Side-chain substitutions in a nanobody directed against a Drosophila galectin

A polar protein surface poses a difficult chemical problem, because its groups are already well satisfied by water and a binder must compensate for the hydrogen bonds it displaces. The site considered here, on a galectin from Drosophila, was largely of this kind. It consisted mostly of loops, with acidic residues, serines and asparagines surrounding a few aromatic side chains. Substitutions in a nanobody were tried against it in succession, each trial being made on the best design so far, called the incumbent, and compared with it. All structures and binding outcomes were predictions drawn from modeled interfaces, and none was measured.

The target sequence, which may represent a single domain of the protein, was: MSDVKYVVVLPTNPEYDRVTEVAIRGTLLQEPQQFSINFVNSPSCTDNITYHFKVNIPSQKIIQNYKSDGEWSASEQQTVLNIFDGKSDSNKSKNLGNINGGLDAANNYSFTEAAFSLEFKLDYENSSIRVHQRRGKGANYVTEYETFFSLSEIQSIQVWGDIKKINQFSLNYD

The starting nanobody, of 114 residues, was: QVQLVESGGGLVQAGGSLRLSCAASGSISNAIAAGWYRQAPGKQRELVAAIDRGGNTRYADSVKGRFTLSRDNAKNTVYLQMNSLKPEDTAVYYCNVRIGGSYWGQGTQVTVSS

Modelled complex:
């Protein structure tokens, strides 16, 4: 069972209020195991989820899937969170920002809190969502997901898991 | 680049049947999703039926049991068999295929008269 921490209900007519970007900055609980950002096809019911983006913090893996009629698809995708040497966007990242999940060892392992800053760019033409991790004035490519559902079916965005608080939540519209 | 051509729409009395076809200009067997959406005037476009890469099909609740989606990979064609049609099914029906991009047909009108 997912521990829902934050819900944003989008406008009721997505064709006229088309969200193009979601930016979320949050603080994790101590010793966090996982959290997820969910692009849900209903204001509250989670039987249909266009995009489930989950971070497994100990393994530093990204798990991506969709849910239809109450069932997770058999096409789950996993990728490694690779901030410094991974799959960069074609635009070079110019920042040296923190990575999620403890790879920033500048201080030590006894940090009491960890933070995340994620951007989700919705590409309606290609039915895909591209994810970047925000650092300073720039952002590093994290992953991209081609969705089974049309992006127009997204009606709410929910944050689940080991979240202490959401510090910032922003929506851009075209 | 995939071109999609819908056919099979038209006028039908309530309780009747229609079969929509969507012919693709290239292979659709590896599409992430292929299927049909519909839009009635003044309403949001909604999913009618779709098939994912794994072969699983999904239907809108309003059409379950009445509509059947099928795919013929040899002909690069997606079919929507629509039975027991209701006036509420009146809409423009759009074929949609997602394969390295999202491609849409121009739509075919289905009108169900009472």
């Amino acid at each position: 069972m997912s521990d829902v921490k934050y819900v944003v209900v989008l406008p009721t007519n997505p064709e006229y209020d088309r969200v193009t970007e979601v930016a979320i900055r949050g603080t994790l609980l101590q010793e966090p195991q996982q959290f997820s950002i969910n692009f849900v096809n209903s204001p509250s019911c989670t039987d249909n989820i266009t995009y489930h983006f989950k971070v497994n913090i100990p393994s530093q893996k990204i798990i991506q899937n969709y849910k239809s009629d109450g069932e997770w698809s058999a096409s789950e995708q996993q990728t490694v969170l690779n901030i410094f040497d991974g799959k960069s966007d074609s635009n070079k990242s110019k920042n040296l920002g923190n990575i999620n999940g403890g790879l920033d060892a500048a201080n030590n392992y006894s940090f009491t809190e960890a933070a995340f800053s994620l951007e989700f760019k919705l590409d309606y033409e290609n039915s895909s969502i591209r994810v970047h991790q925000r650092r300073g004035k720039g952002a590093n490519y994290v992953t991209e997901y081609e969705t089974f559902f049309s992006l127009s079916e997204i009606q709410s965005i929910q944050v689940w898991g080991d979240i202490k608080k959401i510090n910032q939540f922003s929506l851009n519209y075209d | 680049q995939v071109q999609l051509v819908e056919s099979g729409g038209g006028l039908v009395q309530a309780g009747g049947s229609l079969r929509l076809s969507c012919a693709a200009s290239g292979s659709i067997s590896n599409a992430i999703a292929a299927g049909w959406y519909r839009q009635a005037p003044g309403k949001q476009r909604e999913l009618v039926a779709a098939i994912d890469r794994g072969g699983n099909t999904r239907y809108a609740d309003s059409v379950k049991g009445r509509f059947t989606l099928s795919r013929d990979n040899a002909k690069n064609t997606v079919y929507l068999q629509m039975n027991s049609l209701k006036p509420e099914d009146t809409a423009v029906y759009y074929c949609n295929v997602r394969i390295g991009g999202s491609y849409w047909g121009q739509g075919t009108q289905v009108t169900v008269s009472s």

Residues were numbered sequentially along each chain, without an antibody numbering scheme, and CDR1, CDR2 and CDR3 denote the nanobody's variable loops. The starting design could not be placed on the target with confidence.

The first trial changed Arg98 to Lys in CDR3, and predicted binding was improved. The nanobody now took up a defined position, with Lys98 lying against the target's Ser127 and Phe148 and hydrogen bonding to the backbone of Phe148. Both side chains are positively charged, so the difference probably lay in shape: the compact ammonium group of lysine may have approached the backbone more easily than the broad, flat guanidinium of arginine. This variant became the incumbent.

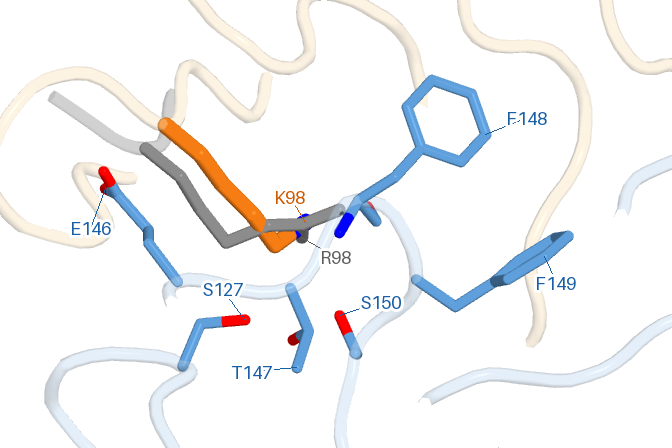
Arg98 to Lys, with the old side chain in gray, the new one in orange, and target residues Ser127 and Glu146 through Ser150 in blue. Here and below, any dashes link polar atoms that lie close in one sampled model; the text follows the consensus of the predictions, so the two can differ.

In the second trial, Ser102 to Asn, also in CDR3, outperformed the incumbent in silico. Serine had only rested against the target's Asn126. Asparagine kept that contact, extended to Ser127 and formed a hydrogen bond with the backbone of Glu125, while the binder's Lys98 gained a hydrogen bond to Ser127. The longer amide side chain apparently reached a partner that the short hydroxyl could not. The substitution was carried forward.

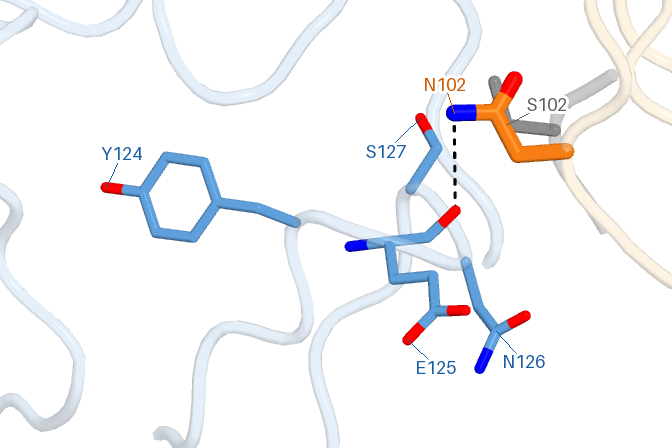
Ser102 to Asn, shown with target residues Tyr124, Glu125, Asn126 and Ser127.

The third trial took Asn102 to Leu and greatly reduced predicted binding. The contacts with the target's Glu125, Asn126 and Ser127 gave way to a model with no reliable binding geometry. Leucine is close to asparagine in size, but its side chain cannot form hydrogen bonds, which suggested that the polar amide mattered more than bulk. Asn102 was retained.

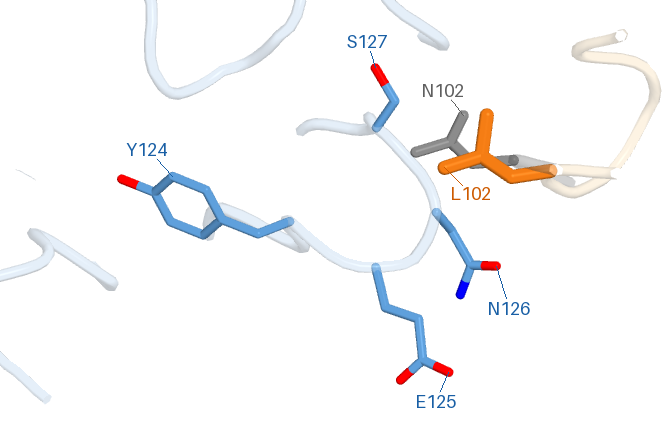
Asn102 to Leu, beside the target segment from Tyr124 to Ser127.

With Lys98 to Ser, the fourth trial, the design underperformed in silico by a wide margin. In the incumbent, the lysine hydrogen bonded to the target's Ser127 and to the backbone of Thr147, Phe148 and Phe149. The serine variant had no well-defined position on the target, presumably because so short a side chain could neither span the gap to that backbone nor fill the vacated space. Lysine remained in place.

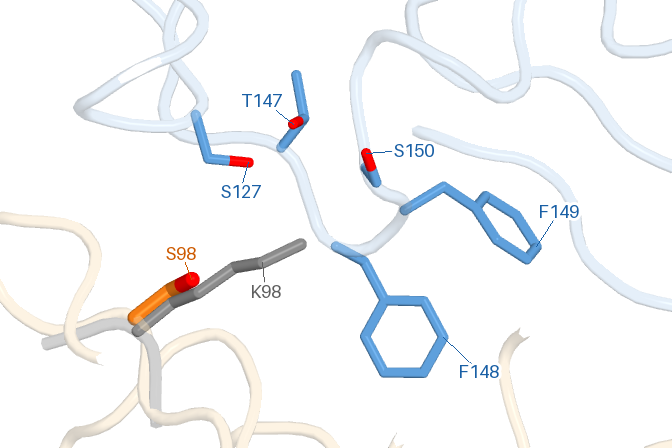
Lys98 to Ser, with target residues Ser127 and Thr147 through Ser150.

The fifth trial substituted Gly101 to Arg in CDR3, and predicted binding fell sharply. The glycine had only grazed the target's Asn126 and Glu146, yet its replacement left no credible complex. Such light contacts did not explain the loss, although the loop may have needed glycine's conformational freedom or lacked room for a side chain. The incumbent stood.

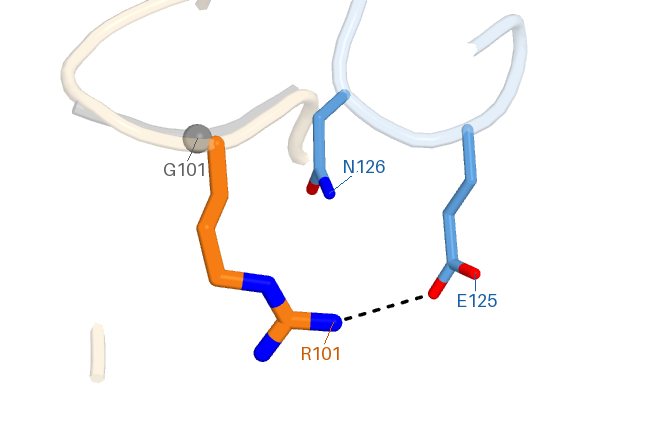
Gly101 to Arg, near target residues Glu125 and Asn126.

The sixth trial combined Asn56 to Gly in CDR2 with Lys98 to Arg in CDR3, and the pair reduced predicted binding. Asn56 had brushed the target's Ala74, whereas the glycine made no persistent contact. Arg98 still hydrogen bonded to Ser127 and the backbone of Thr147 and Phe148, and it leaned on Phe148, but it missed the backbone of Phe149. Elsewhere, the binder's Arg58 gave up a hydrogen bond to the target's Asn48 and a salt bridge with Asp69, pairing with Glu153 instead. This trial alone could not apportion the loss between the substitutions, and neither was kept.

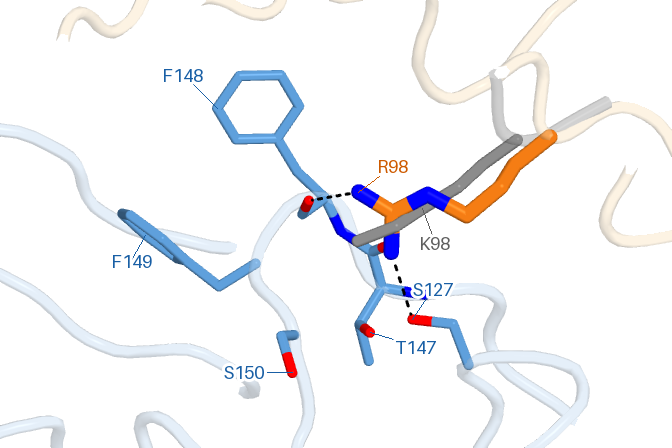
Lys98 to Arg in the sixth trial, with target residues Ser127 and Thr147 through Ser150.

In the seventh trial, Lys98 to Arg was made alone, and it underperformed the incumbent severely in silico. Arginine again lacked the bond to the backbone of the target's Phe149, and the binder's Asn102 lost its contact with Ser127. As in the first trial, positive charge seemed insufficient without the right geometry. The milder loss in the sixth trial hinted that Gly56 had partly offset the arginine, but it was never examined alongside lysine. The incumbent kept Lys98.

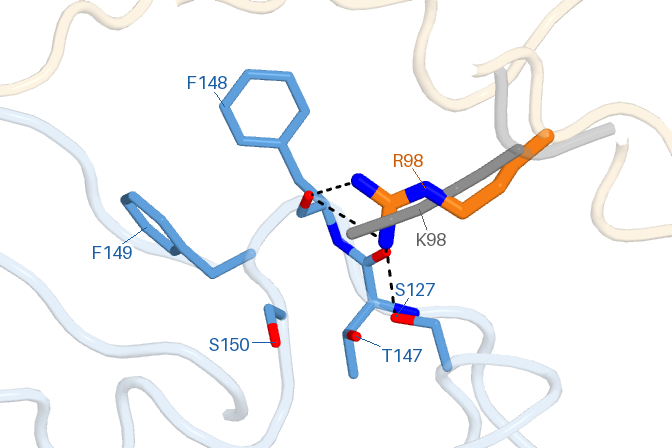
Lys98 to Arg in the seventh trial, with target residues Ser127, Thr147, Phe148, Phe149 and Ser150.

Gly100 to Asp in CDR3, the eighth trial, brought a large reduction in predicted binding. The glycine had made glancing contact with the target's Glu146, and the aspartate variant could not be positioned reliably. A carboxylate here would probably have been repelled by that glutamate, though crowding or lost backbone flexibility could also have been responsible. The substitution was discarded.

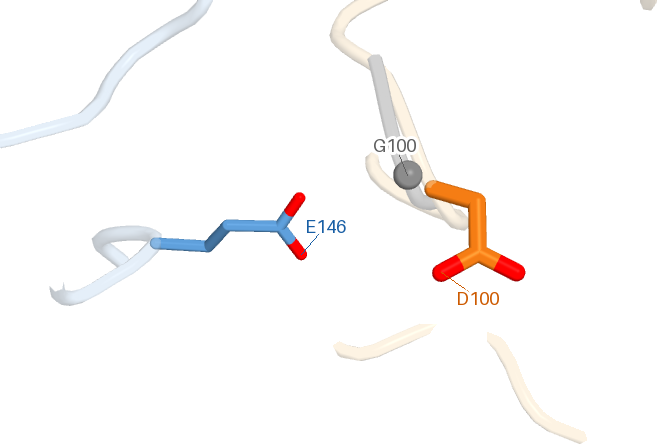
Gly100 to Asp, shown with target residue Glu146.

The ninth trial changed Ala33 to Asp in CDR1, and predicted binding was strongly reduced. The alanine methyl group had sat against the target's Phe148, and with aspartate no convincing arrangement of the two proteins emerged. Burying a carboxylate against a nonpolar ring strips away its water and offers little in return, which was a plausible cause. Ala33 was preserved.

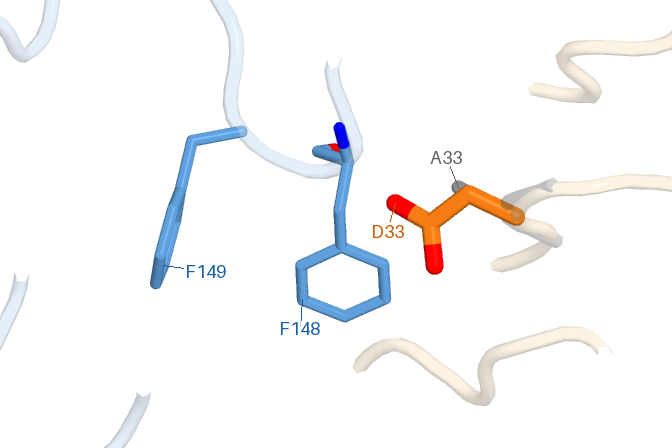
Ala33 to Asp, with the variant superimposed on the earlier design's pose, beside target residues Phe148 and Phe149.

In the tenth trial, Lys98 to Tyr performed far below the incumbent in silico. The model no longer settled on a binding mode, leaving no counterpart to lysine's bonds with the target's Ser127 and the backbone from Thr147 to Phe149. Tyrosine can donate a hydrogen bond, but its rigid ring probably could not follow the path of the slender lysine chain. The variant was set aside.

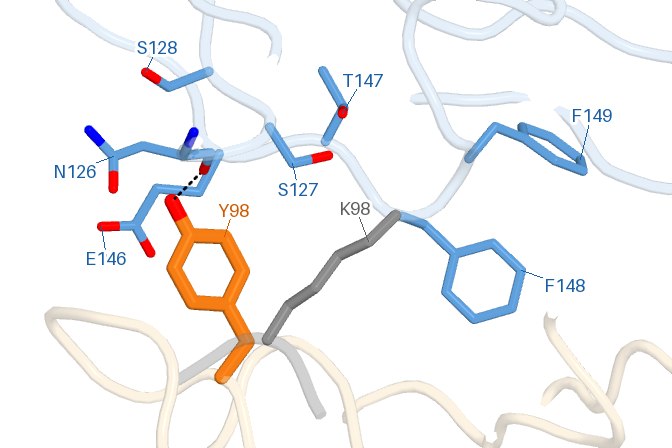
Lys98 to Tyr, among target residues Asn126 through Ser128 and Glu146 through Phe149.

The eleventh trial, Gly101 to Ser, reduced predicted binding drastically. In place of glycine's faint contacts with the target's Asn126 and Glu146, there was again no dependable complex. Since a small neutral residue fared as poorly as arginine, neither charge nor great bulk could account for both results. A need for glycine itself, perhaps to allow a tight turn or close approach, was the likelier reading, and Gly101 stayed.

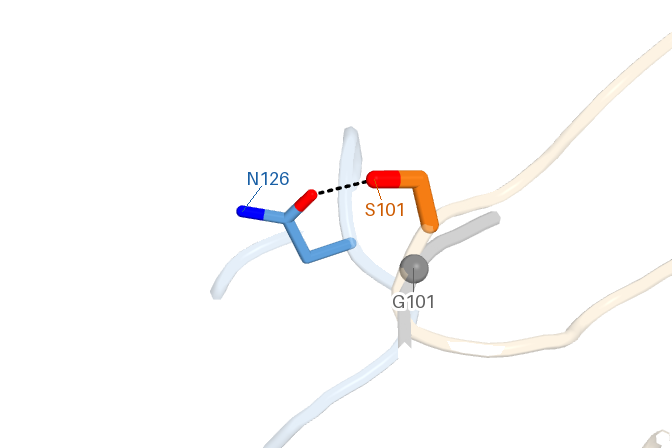
Gly101 to Ser, next to target residue Asn126.

The twelfth trial changed Ile32 to Thr in CDR1, and predicted binding was greatly improved. Isoleucine had lain against the target's Glu146 and Phe148. Threonine preserved both contacts and added a hydrogen bond to Glu146, and the binder's Lys98 also came to rest against that glutamate. Threonine is branched like isoleucine but carries a hydroxyl beside its methyl group, so it appeared well matched to a boundary between a carboxylate and an aromatic ring. This design became the incumbent.

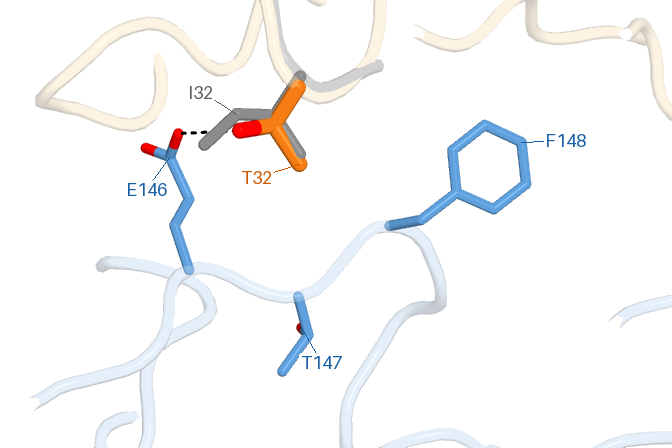
Ile32 to Thr, with target residues Glu146, Thr147 and Phe148.

The thirteenth trial paired Gly54 to Ser with Arg58 to His, both in CDR2, and the variant outperformed the incumbent in silico. Where glycine had scarcely reached the target's Ser75, serine hydrogen bonded to it. His58 maintained arginine's packing against Phe148 and Phe149 and added hydrogen bonds to Ser68 and Asp69, consistent with a ring that offers both a flat face and polar edges. The binder's framework also became engaged: Tyr37 hydrogen bonded to the target's Ser150, Leu47 met Phe149, and Lys64 formed a salt bridge with Asp69. Lys98, however, lost its bond to the backbone of Thr147. Neither substitution could be credited separately, and both were carried forward.

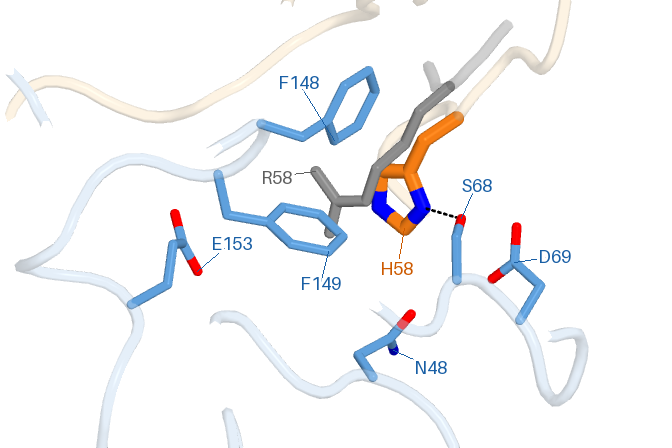
Arg58 to His, with target residues Asn48, Ser68, Asp69, Phe148, Phe149 and Glu153.

Arg53 to Lys in CDR2, the fourteenth trial, left predicted binding essentially unchanged. Each side chain made only marginal contact with the target's Ser75. The exchange that had mattered at position 98 thus had little effect here, probably because this residue lay at the rim of the interface. Arg53 was kept.

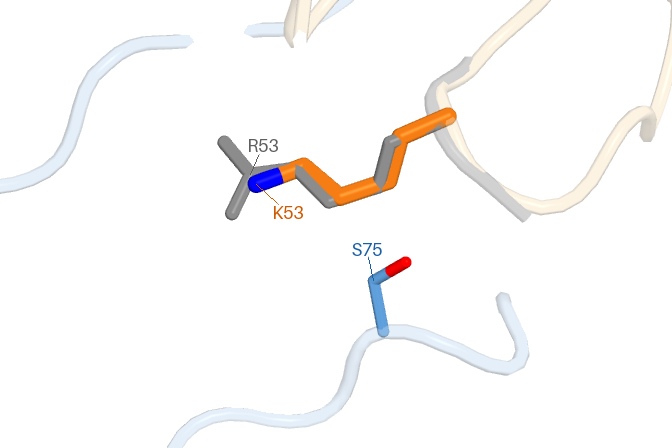
Arg53 to Lys, shown with target residue Ser75.

The fifteenth trial took Lys98 to Leu, and predicted binding was reduced. Leucine still lay against the target's Ser127 and Glu146 but could not hydrogen bond to Ser127 or the backbone of Phe148 and Phe149, and the binder's Tyr37 lost its bond to Ser150. It seemed to replace the hydrocarbon portion of lysine without replacing the polar tip. The loss was milder than with serine, tyrosine or arginine alone, but those had been tried on an earlier incumbent, and the broader interface may have cushioned this change. The substitution was not adopted.

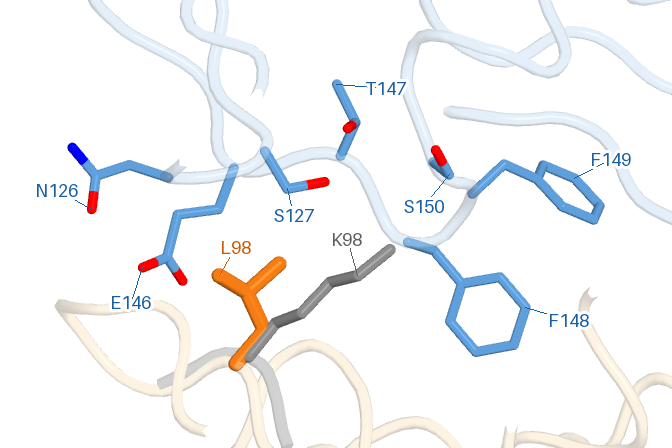
Lys98 to Leu, with target residues Asn126, Ser127 and Glu146 through Ser150.

The best design overall came from the thirteenth trial. It carried Ile32 to Thr, Gly54 to Ser, Arg58 to His, Arg98 to Lys and Ser102 to Asn, had a confidently modeled interface, and far outperformed the starting nanobody in silico.

Its sequence was: QVQLVESGGGLVQAGGSLRLSCAASGSISNATAAGWYRQAPGKQRELVAAIDRSGNTHYADSVKGRFTLSRDNAKNTVYLQMNSLKPEDTAVYYCNVKIGGNYWGQGTQVTVSS

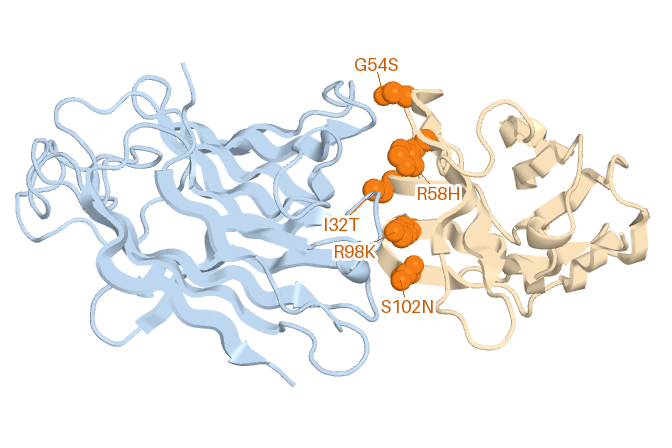
The whole final complex, with the target in pale blue, the binder in pale orange and the side chains that differ from the start as orange spheres.

Taken together, the predictions favored a binder that covered the target's Phe148 and Phe149 and satisfied the polar groups around them. The binder's Thr32, Ala33, Leu47, Ala50, Asp52 and His58 supplied that cover, with Asp52 also hydrogen bonding to the target's Tyr66, and the framework residues Tyr37 and Lys64 added polar contacts. The preferred side chains were lysine at position 98 to reach the phenylalanines' backbone, a small branched alcohol at 32 to engage Glu146, and an amide at 102 for the backbone of Glu125. Serine at 54 and histidine at 58 were favored as a pair. Glycine was preferred at 100 and 101, whose backbones both hydrogen bonded to Glu146 in the final model, while position 53 accepted either arginine or lysine. The predictions disfavored aspartate at 33 or 100, a small or large side chain at 101, leucine at 102, and every alternative to lysine tried at 98, including the similarly charged arginine.